Client: The site includes a phenylalanine on a strand, amid mostly helices and loops. What is the target?

Consultant: A helix-turn-helix protein from Sphingobacterium. Every structure and effect here is computed, with no binding measurements behind it.

Client: The target sequence is: MNKYLHCEGCFDISAKPKECRQPCLHDAFRYLVDKITDSSEQIKALILRKLPDPPLELVHSKEVCRYVGIVSKTLYRCEKQGLILPFKKDHTGKYFLHTDMVAFKKKYHHLAD

The starting minibinder, with two helices facing it, is: SLMLKIILLMKKKLFKKIDPLIKKFKKQIKELDKSDLSPETKEIKKNIIKKDIKKLKIMRKNLKKLVKKFKKMVN

Modelled complex:
Amino acid sequence: MNKYLHCEGCFDISAKPKECRQPCLHDAFRYLVDKITDSSEQIKALILRKLPDPPLELVHSKEVCRYVGIVSKTLYRCEKQGLILPFKKDHTGKYFLHTDMVAFKKKYHHLAD
Amino acid sequence: SLMLKIILLMKKKLFKKIDPLIKKFKKQIKELDKSDLSPETKEIKKNIIKKDIKKLKIMRKNLKKLVKKFKKMVN
Repeated sequence: MNKYLHCEGCFDISAKPKECRQPCLHDAFRYLVDKITDSSEQIKALILRKLPDPPLELVHSKEVCRYVGIVSKTLYRCEKQGLILPFKKDHTGKYFLHTDMVAFKKKYHHLAD
Repeated sequence: SLMLKIILLMKKKLFKKIDPLIKKFKKQIKELDKSDLSPETKEIKKNIIKKDIKKLKIMRKNLKKLVKKFKKMVN
């Protein structure tokens, strides 16, 4: 129920692009203010974060795809956009934190009305 | 325009925090390499910090693109 985000998909490539008109200047401004504010909060969280000790629960990229309901190409695009990042890579593939996968699913399925 | 001035000021303040934080995280990785922690613990902590650095770099890149696009919309 966020009326202010109706056209933000057309402004931000990482949003779900659909048949959306170009956003007006006010919508673009509001999206940018929100994005910069969210980025500032992420920086604060990184400054305060404590590094965990092992063990950590990791999930393979294939499991992330099944859990979220997306294909590997979509996951790759989201990685490049910074919506989710792998924890490690080895010869068997990419692995993500379980907690990052859960958070990512919530963000990904947050659809505009 | 006032909207553009506000956005540029907000971007400037944010970017002044990003670069020193990346530098601090790179220093933390070097300090972990010197530490007495087990190899497993070092690798886990380093991977988290590397992920944070990548997140900050992507954040900077994405915001630069959005602000540039907004500048075009204003003029």

What does p.Lys55Gly do in the binder's second helix?

Consultant: Lys55 only grazes target Gln42 and Leu85. The replacement is predicted to strengthen binding. Gly55 stays near Leu85, and binder Lys45 gains hydrogen bonds to the backbone of target Leu51 and Pro52. Less bulk may let the helix settle. This mutant becomes the parent sequence, the best so far, on which the next replacement is made.

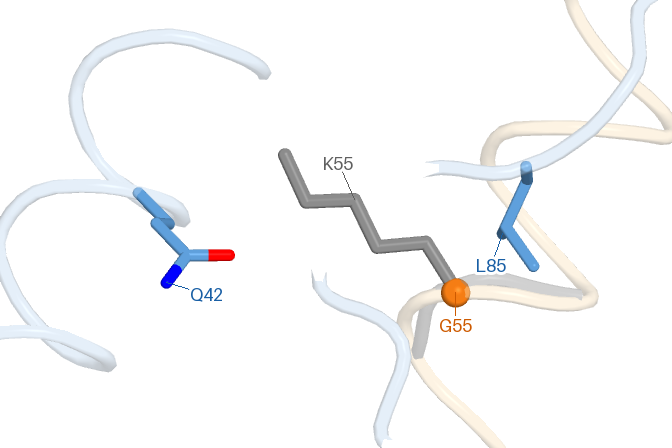
Replacement p.Lys55Gly beside target Gln42 and Leu85, with the old side chain gray, the new orange and target residues blue. Each close-up shows one of several predicted models, with close polar atoms joined by dashes; the description keeps to bonds found in a majority of the models.

Client: And p.Lys51Asp, on the same helix?

Consultant: Lys51 lies against target Leu85 and forms a salt bridge with Asp100. The change is predicted to weaken binding. Asp51 finds no lasting partner, and binder Ile44 loses its hydrophobic contacts. Repulsion from Asp100 is a likely cause.

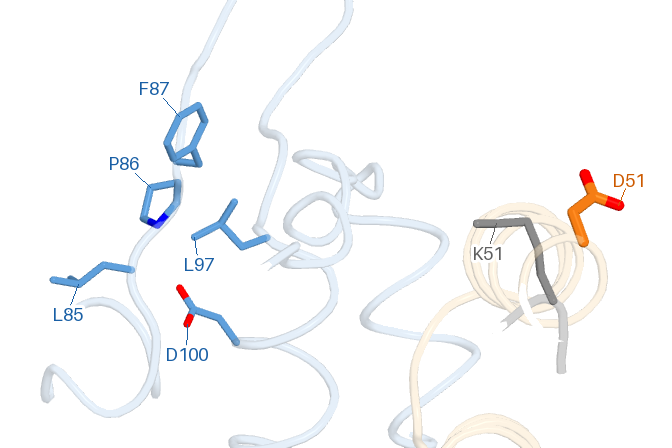
Replacement p.Lys51Asp with target Leu85, Phe87 and Asp100.

Client: What about p.Thr41Val?

Consultant: Thr41 rests on Pro54 in a target loop. Valine is predicted to improve binding, and is carried forward. The contact is the same, but a methyl in place of the hydroxyl probably suits the nonpolar proline ring.

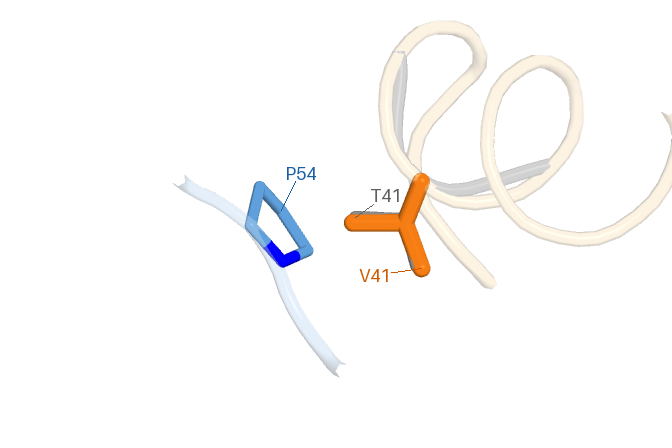
Replacement p.Thr41Val with target Pro54.

Client: How does p.Gly55Asp fare?

Consultant: Gly55 just brushes target Leu85. Aspartate is predicted to impair binding. It makes no stable contact, and the binder shifts, pulling its Ile44 off target Pro54 and Leu56. This spot may have little room for a charged side chain.

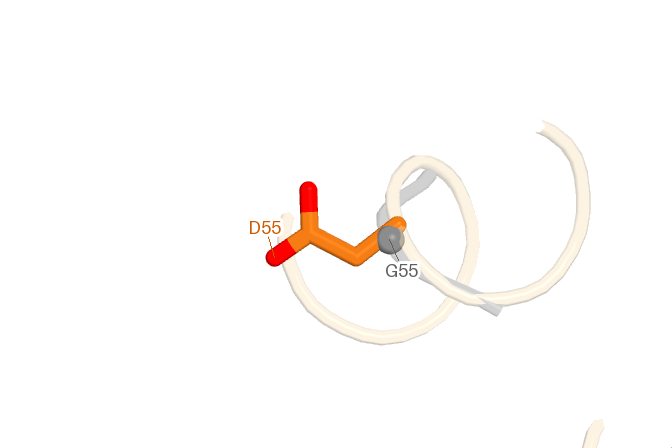
Replacement p.Gly55Asp, with the old binder overlaid on the new pose and no target residue near enough to draw.

Client: And p.Lys51Glu?

Consultant: Again this removes the lysine touching target Leu85 and Asp100. It is predicted to weaken binding. Glu51 engages nothing steadily, and binder Ile44 and Asn47 leave target Phe87. A longer acid seemingly faces the same charge mismatch.

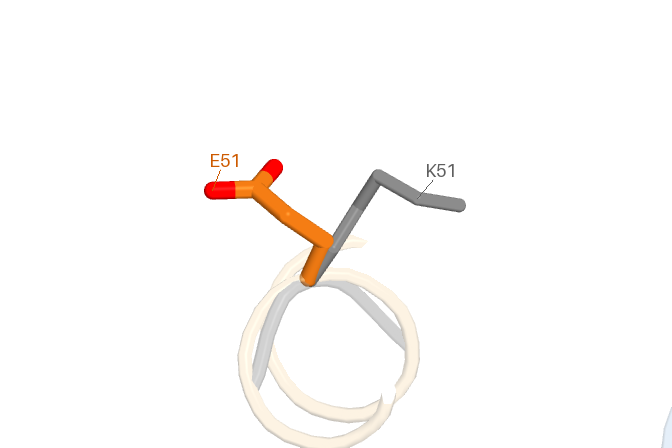
Replacement p.Lys51Glu, with the old binder overlaid on the new pose and no target residue within drawing range.

Client: What happens with p.Ile44Val?

Consultant: Ile44 nestles among target Pro54, Leu56 and the strand's Phe87. Trimming it is predicted to strengthen binding, so Val44 joins the parent sequence. It keeps those partners, while binder Glu40 gains contact with Pro54, suggesting a closer fit.

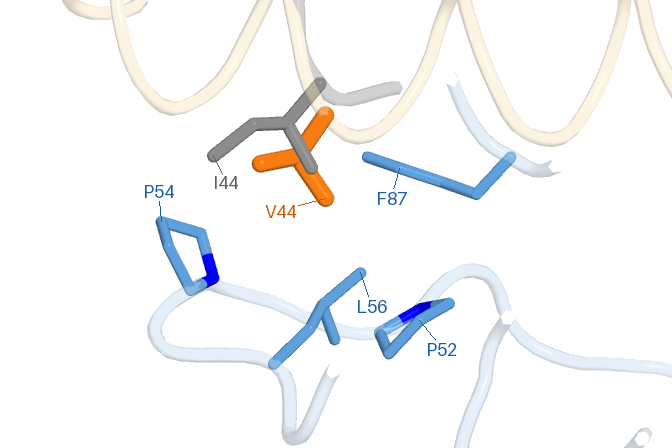
Replacement p.Ile44Val with target Pro54, Leu56 and Phe87.

Client: What of p.Met59Gln?

Consultant: Met59 lies along Ser39, Gln42 and Ile43 on a target helix. Predicted binding is about the same, so methionine stays. Gln59 trades that packing for a hydrogen bond to Gln42, perhaps an even exchange.

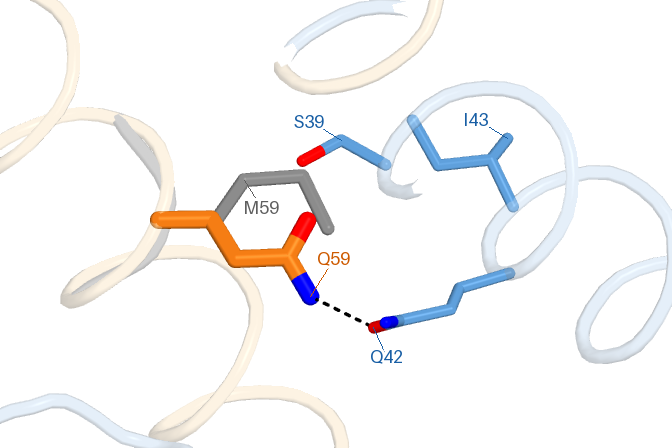
Replacement p.Met59Gln with target Ser39, Gln42 and Ile43.

Client: And p.Asn62Glu?

Consultant: Asn62 hydrogen-bonds to the backbone of target Gln81. The replacement is predicted to impair binding. Glu62 still touches Gln81 but lacks the bond, plausibly because a carboxylate, unlike an amide, has no hydrogen to donate.

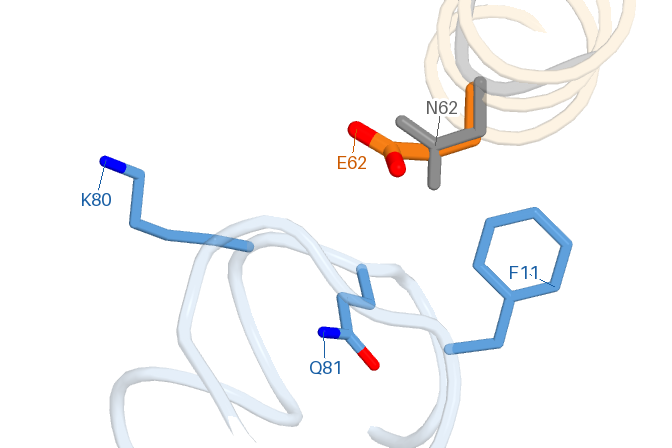
Replacement p.Asn62Glu with target Lys80 and Gln81.

Client: How about p.Phe70Leu, near the binder's C-terminus?

Consultant: Phe70 covers target Leu25, Ala28, Phe29 and Leu32. Leucine is predicted to leave binding much as it is, and is not adopted. It reaches only Phe29 and Leu32, which may supply enough hydrophobic burial.

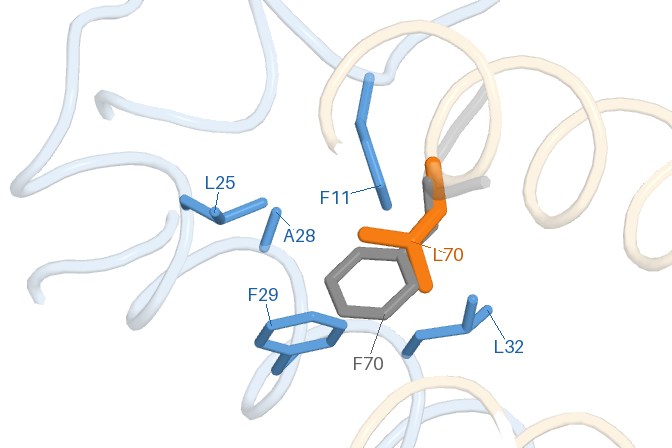
Replacement p.Phe70Leu with target Leu25, Ala28, Phe29 and Leu32.

Client: What does p.Lys54Phe do?

Consultant: Lys54 leans on target Leu85. The mutant is predicted to weaken binding. Phe54 also meets Leu85, while binder Ile58 loses target Gly82. The rigid ring may nudge the helix away, though the contacts leave the cause uncertain.

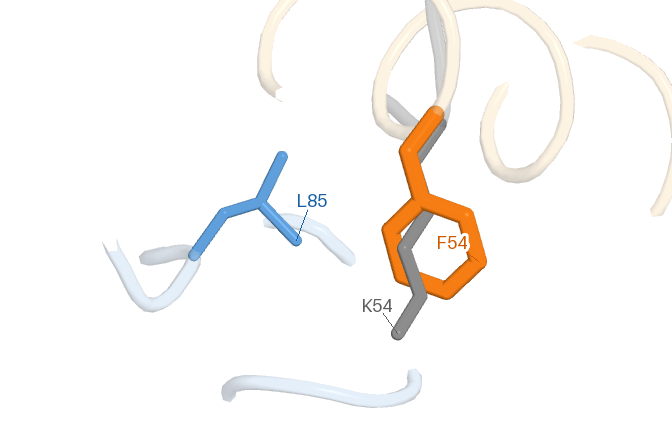
Replacement p.Lys54Phe with target Leu85.

Client: And p.Ile48Phe?

Consultant: Ile48 sits among target Leu51, Pro52 and Phe87. Phenylalanine is predicted to impair binding. It retains those neighbors and adds Leu56 and Leu97, so contacts alone do not explain the result. Crowding is possible.

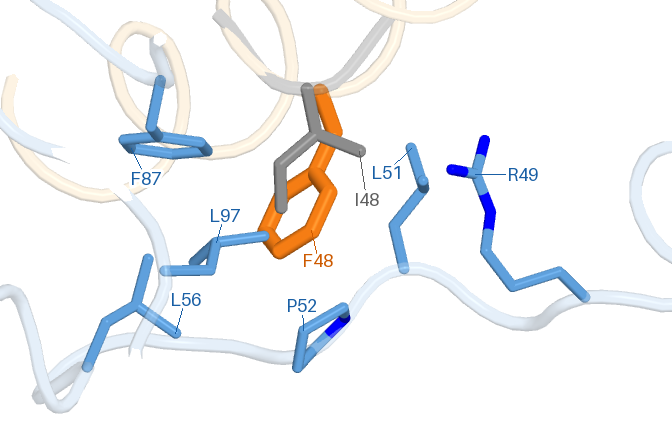
Replacement p.Ile48Phe with target Leu51, Pro52, Leu56, Phe87 and Leu97.

Client: What about p.Asn62Asp?

Consultant: This exchanges the amide bonded to target Gln81's backbone for an acid of similar size. It is predicted to weaken binding sharply. Asp62 hardly reaches Gln81, and binder Lys45 loses its bond to target Leu51. As with glutamate, the missing donor or added negative charge is probably responsible.

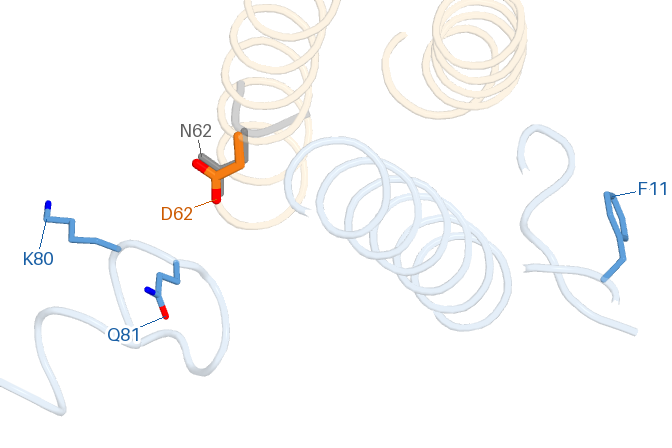
Replacement p.Asn62Asp with target Lys80 and Gln81.

Client: How does p.Lys51Trp fare?

Consultant: An aromatic now replaces the lysine beside target Leu85 and Asp100. It is predicted to impair binding severely. Trp51 contacts target Pro86 and Phe87 and hydrogen-bonds to their backbone, but binder Lys54, Ile58 and Asn62 lose their holds on target Leu85, Gly82 and Gln81. Every replacement here forfeits the salt bridge, which suggests that it matters; tryptophan's bulk may add to the cost.

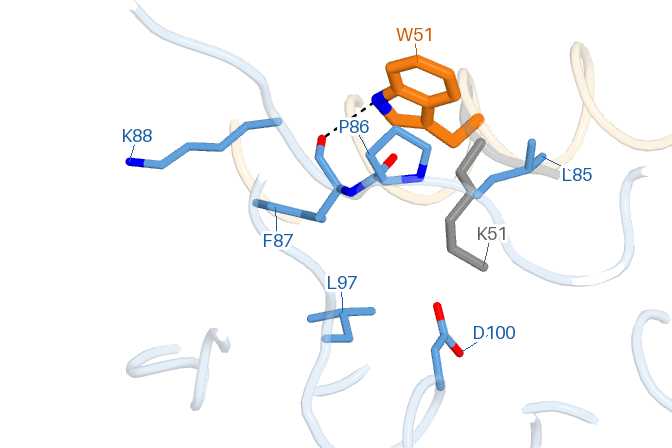
Replacement p.Lys51Trp with target Leu85, Pro86, Phe87 and Asp100.

Client: And p.Leu14Phe, in the binder's first helix?

Consultant: Leu14 touches target Ile36, Ser39, Ser40 and Ile43. Little change in binding is predicted, so leucine remains. Phe14 gives up Ile36, which binder Leu63 picks up, perhaps in compensation.

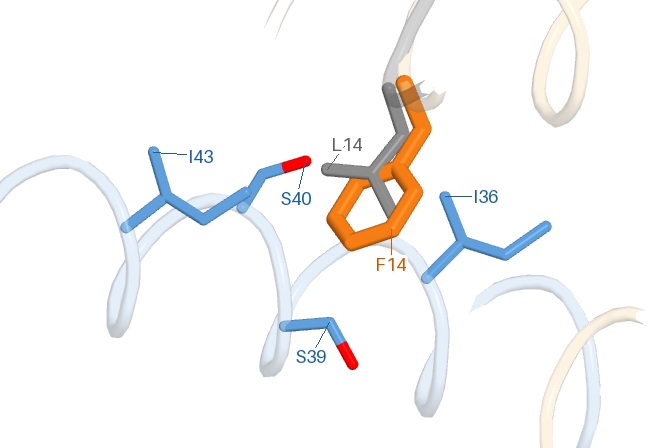
Replacement p.Leu14Phe with target Ile36, Ser39, Ser40 and Ile43.

Client: What of p.Lys17Ile?

Consultant: Lys17 lies against target Ile43. The replacement is predicted to be roughly neutral and is not kept. Ile17 only skims Ile43, so its hydrophobicity probably goes unused.

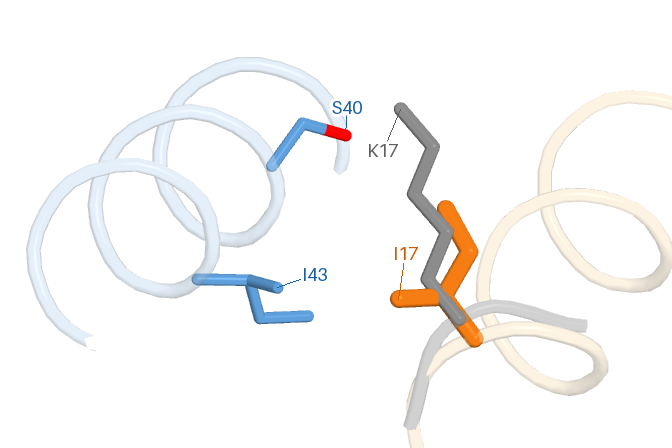
Replacement p.Lys17Ile with target Ser40 and Ile43.

Client: And p.Leu63Met, in the second helix?

Consultant: Leu63 makes glancing contact with target Lys35, Ile36 and Ser39. Predicted binding scarcely moves, and the parent sequence stands. Met63 settles against Lys35 and Ile36, and binder Lys17 hydrogen-bonds to target Ser40. The contacts do not show why this brings no gain.

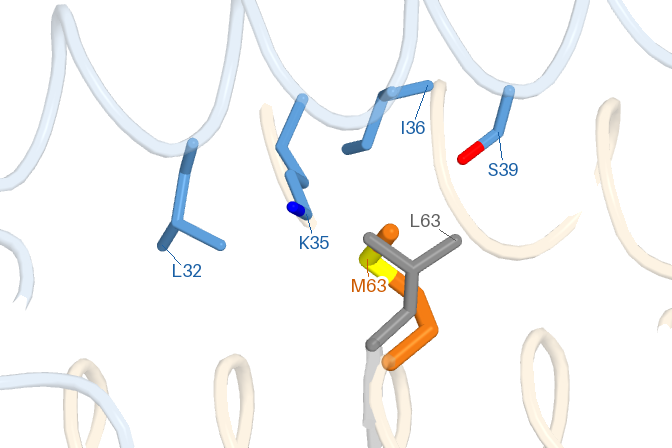
Replacement p.Leu63Met with target Lys35, Ile36 and Ser39.

Client: Which design comes out best overall?

Consultant: The one combining p.Lys55Gly, p.Thr41Val and p.Ile44Val. It is predicted to improve binding greatly over the start, with a confidently modelled interface.

Its sequence is: SLMLKIILLMKKKLFKKIDPLIKKFKKQIKELDKSDLSPEVKEVKKNIIKKDIKGLKIMRKNLKKLVKKFKKMVN

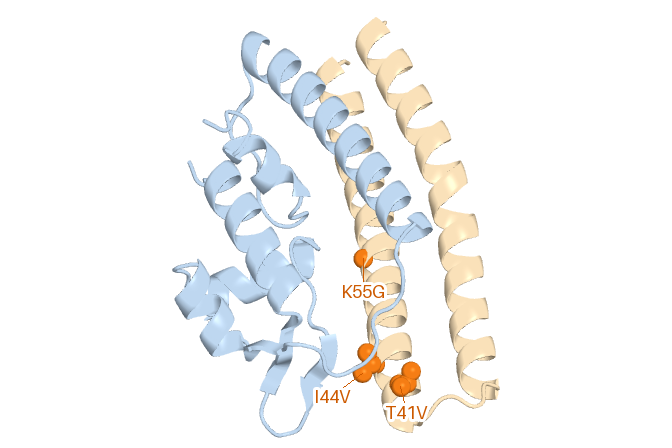
The final complex, with the target pale blue, the binder pale orange and side chains differing from the start as orange spheres.

Client: So what does this target want from a binder?

Consultant: The predictions favor compact hydrophobic side chains at binder positions 41, 44 and 48, against the target's Leu51 to Leu56 loop and Phe87, with glycine at 55. They favor Lys51 opposite target Asp100, Asn62 at the backbone of target Gln81, and lysine over phenylalanine at 54. Binder Lys45 and Asp52 also form salt bridges with target Asp53 and Arg49, though neither is varied here.

The target's helical surface from Leu25 to Ile47 is covered largely by nonpolar binder residues, including Ile7, Met10, Leu14, Met59 and Phe70. It appears more forgiving, tolerating the replacements at binder positions 14, 17, 59, 63 and 70. The predictions argue against acids at binder positions 51, 55 and 62, and against large aromatics at 48, 51 and 54, even when those add contacts.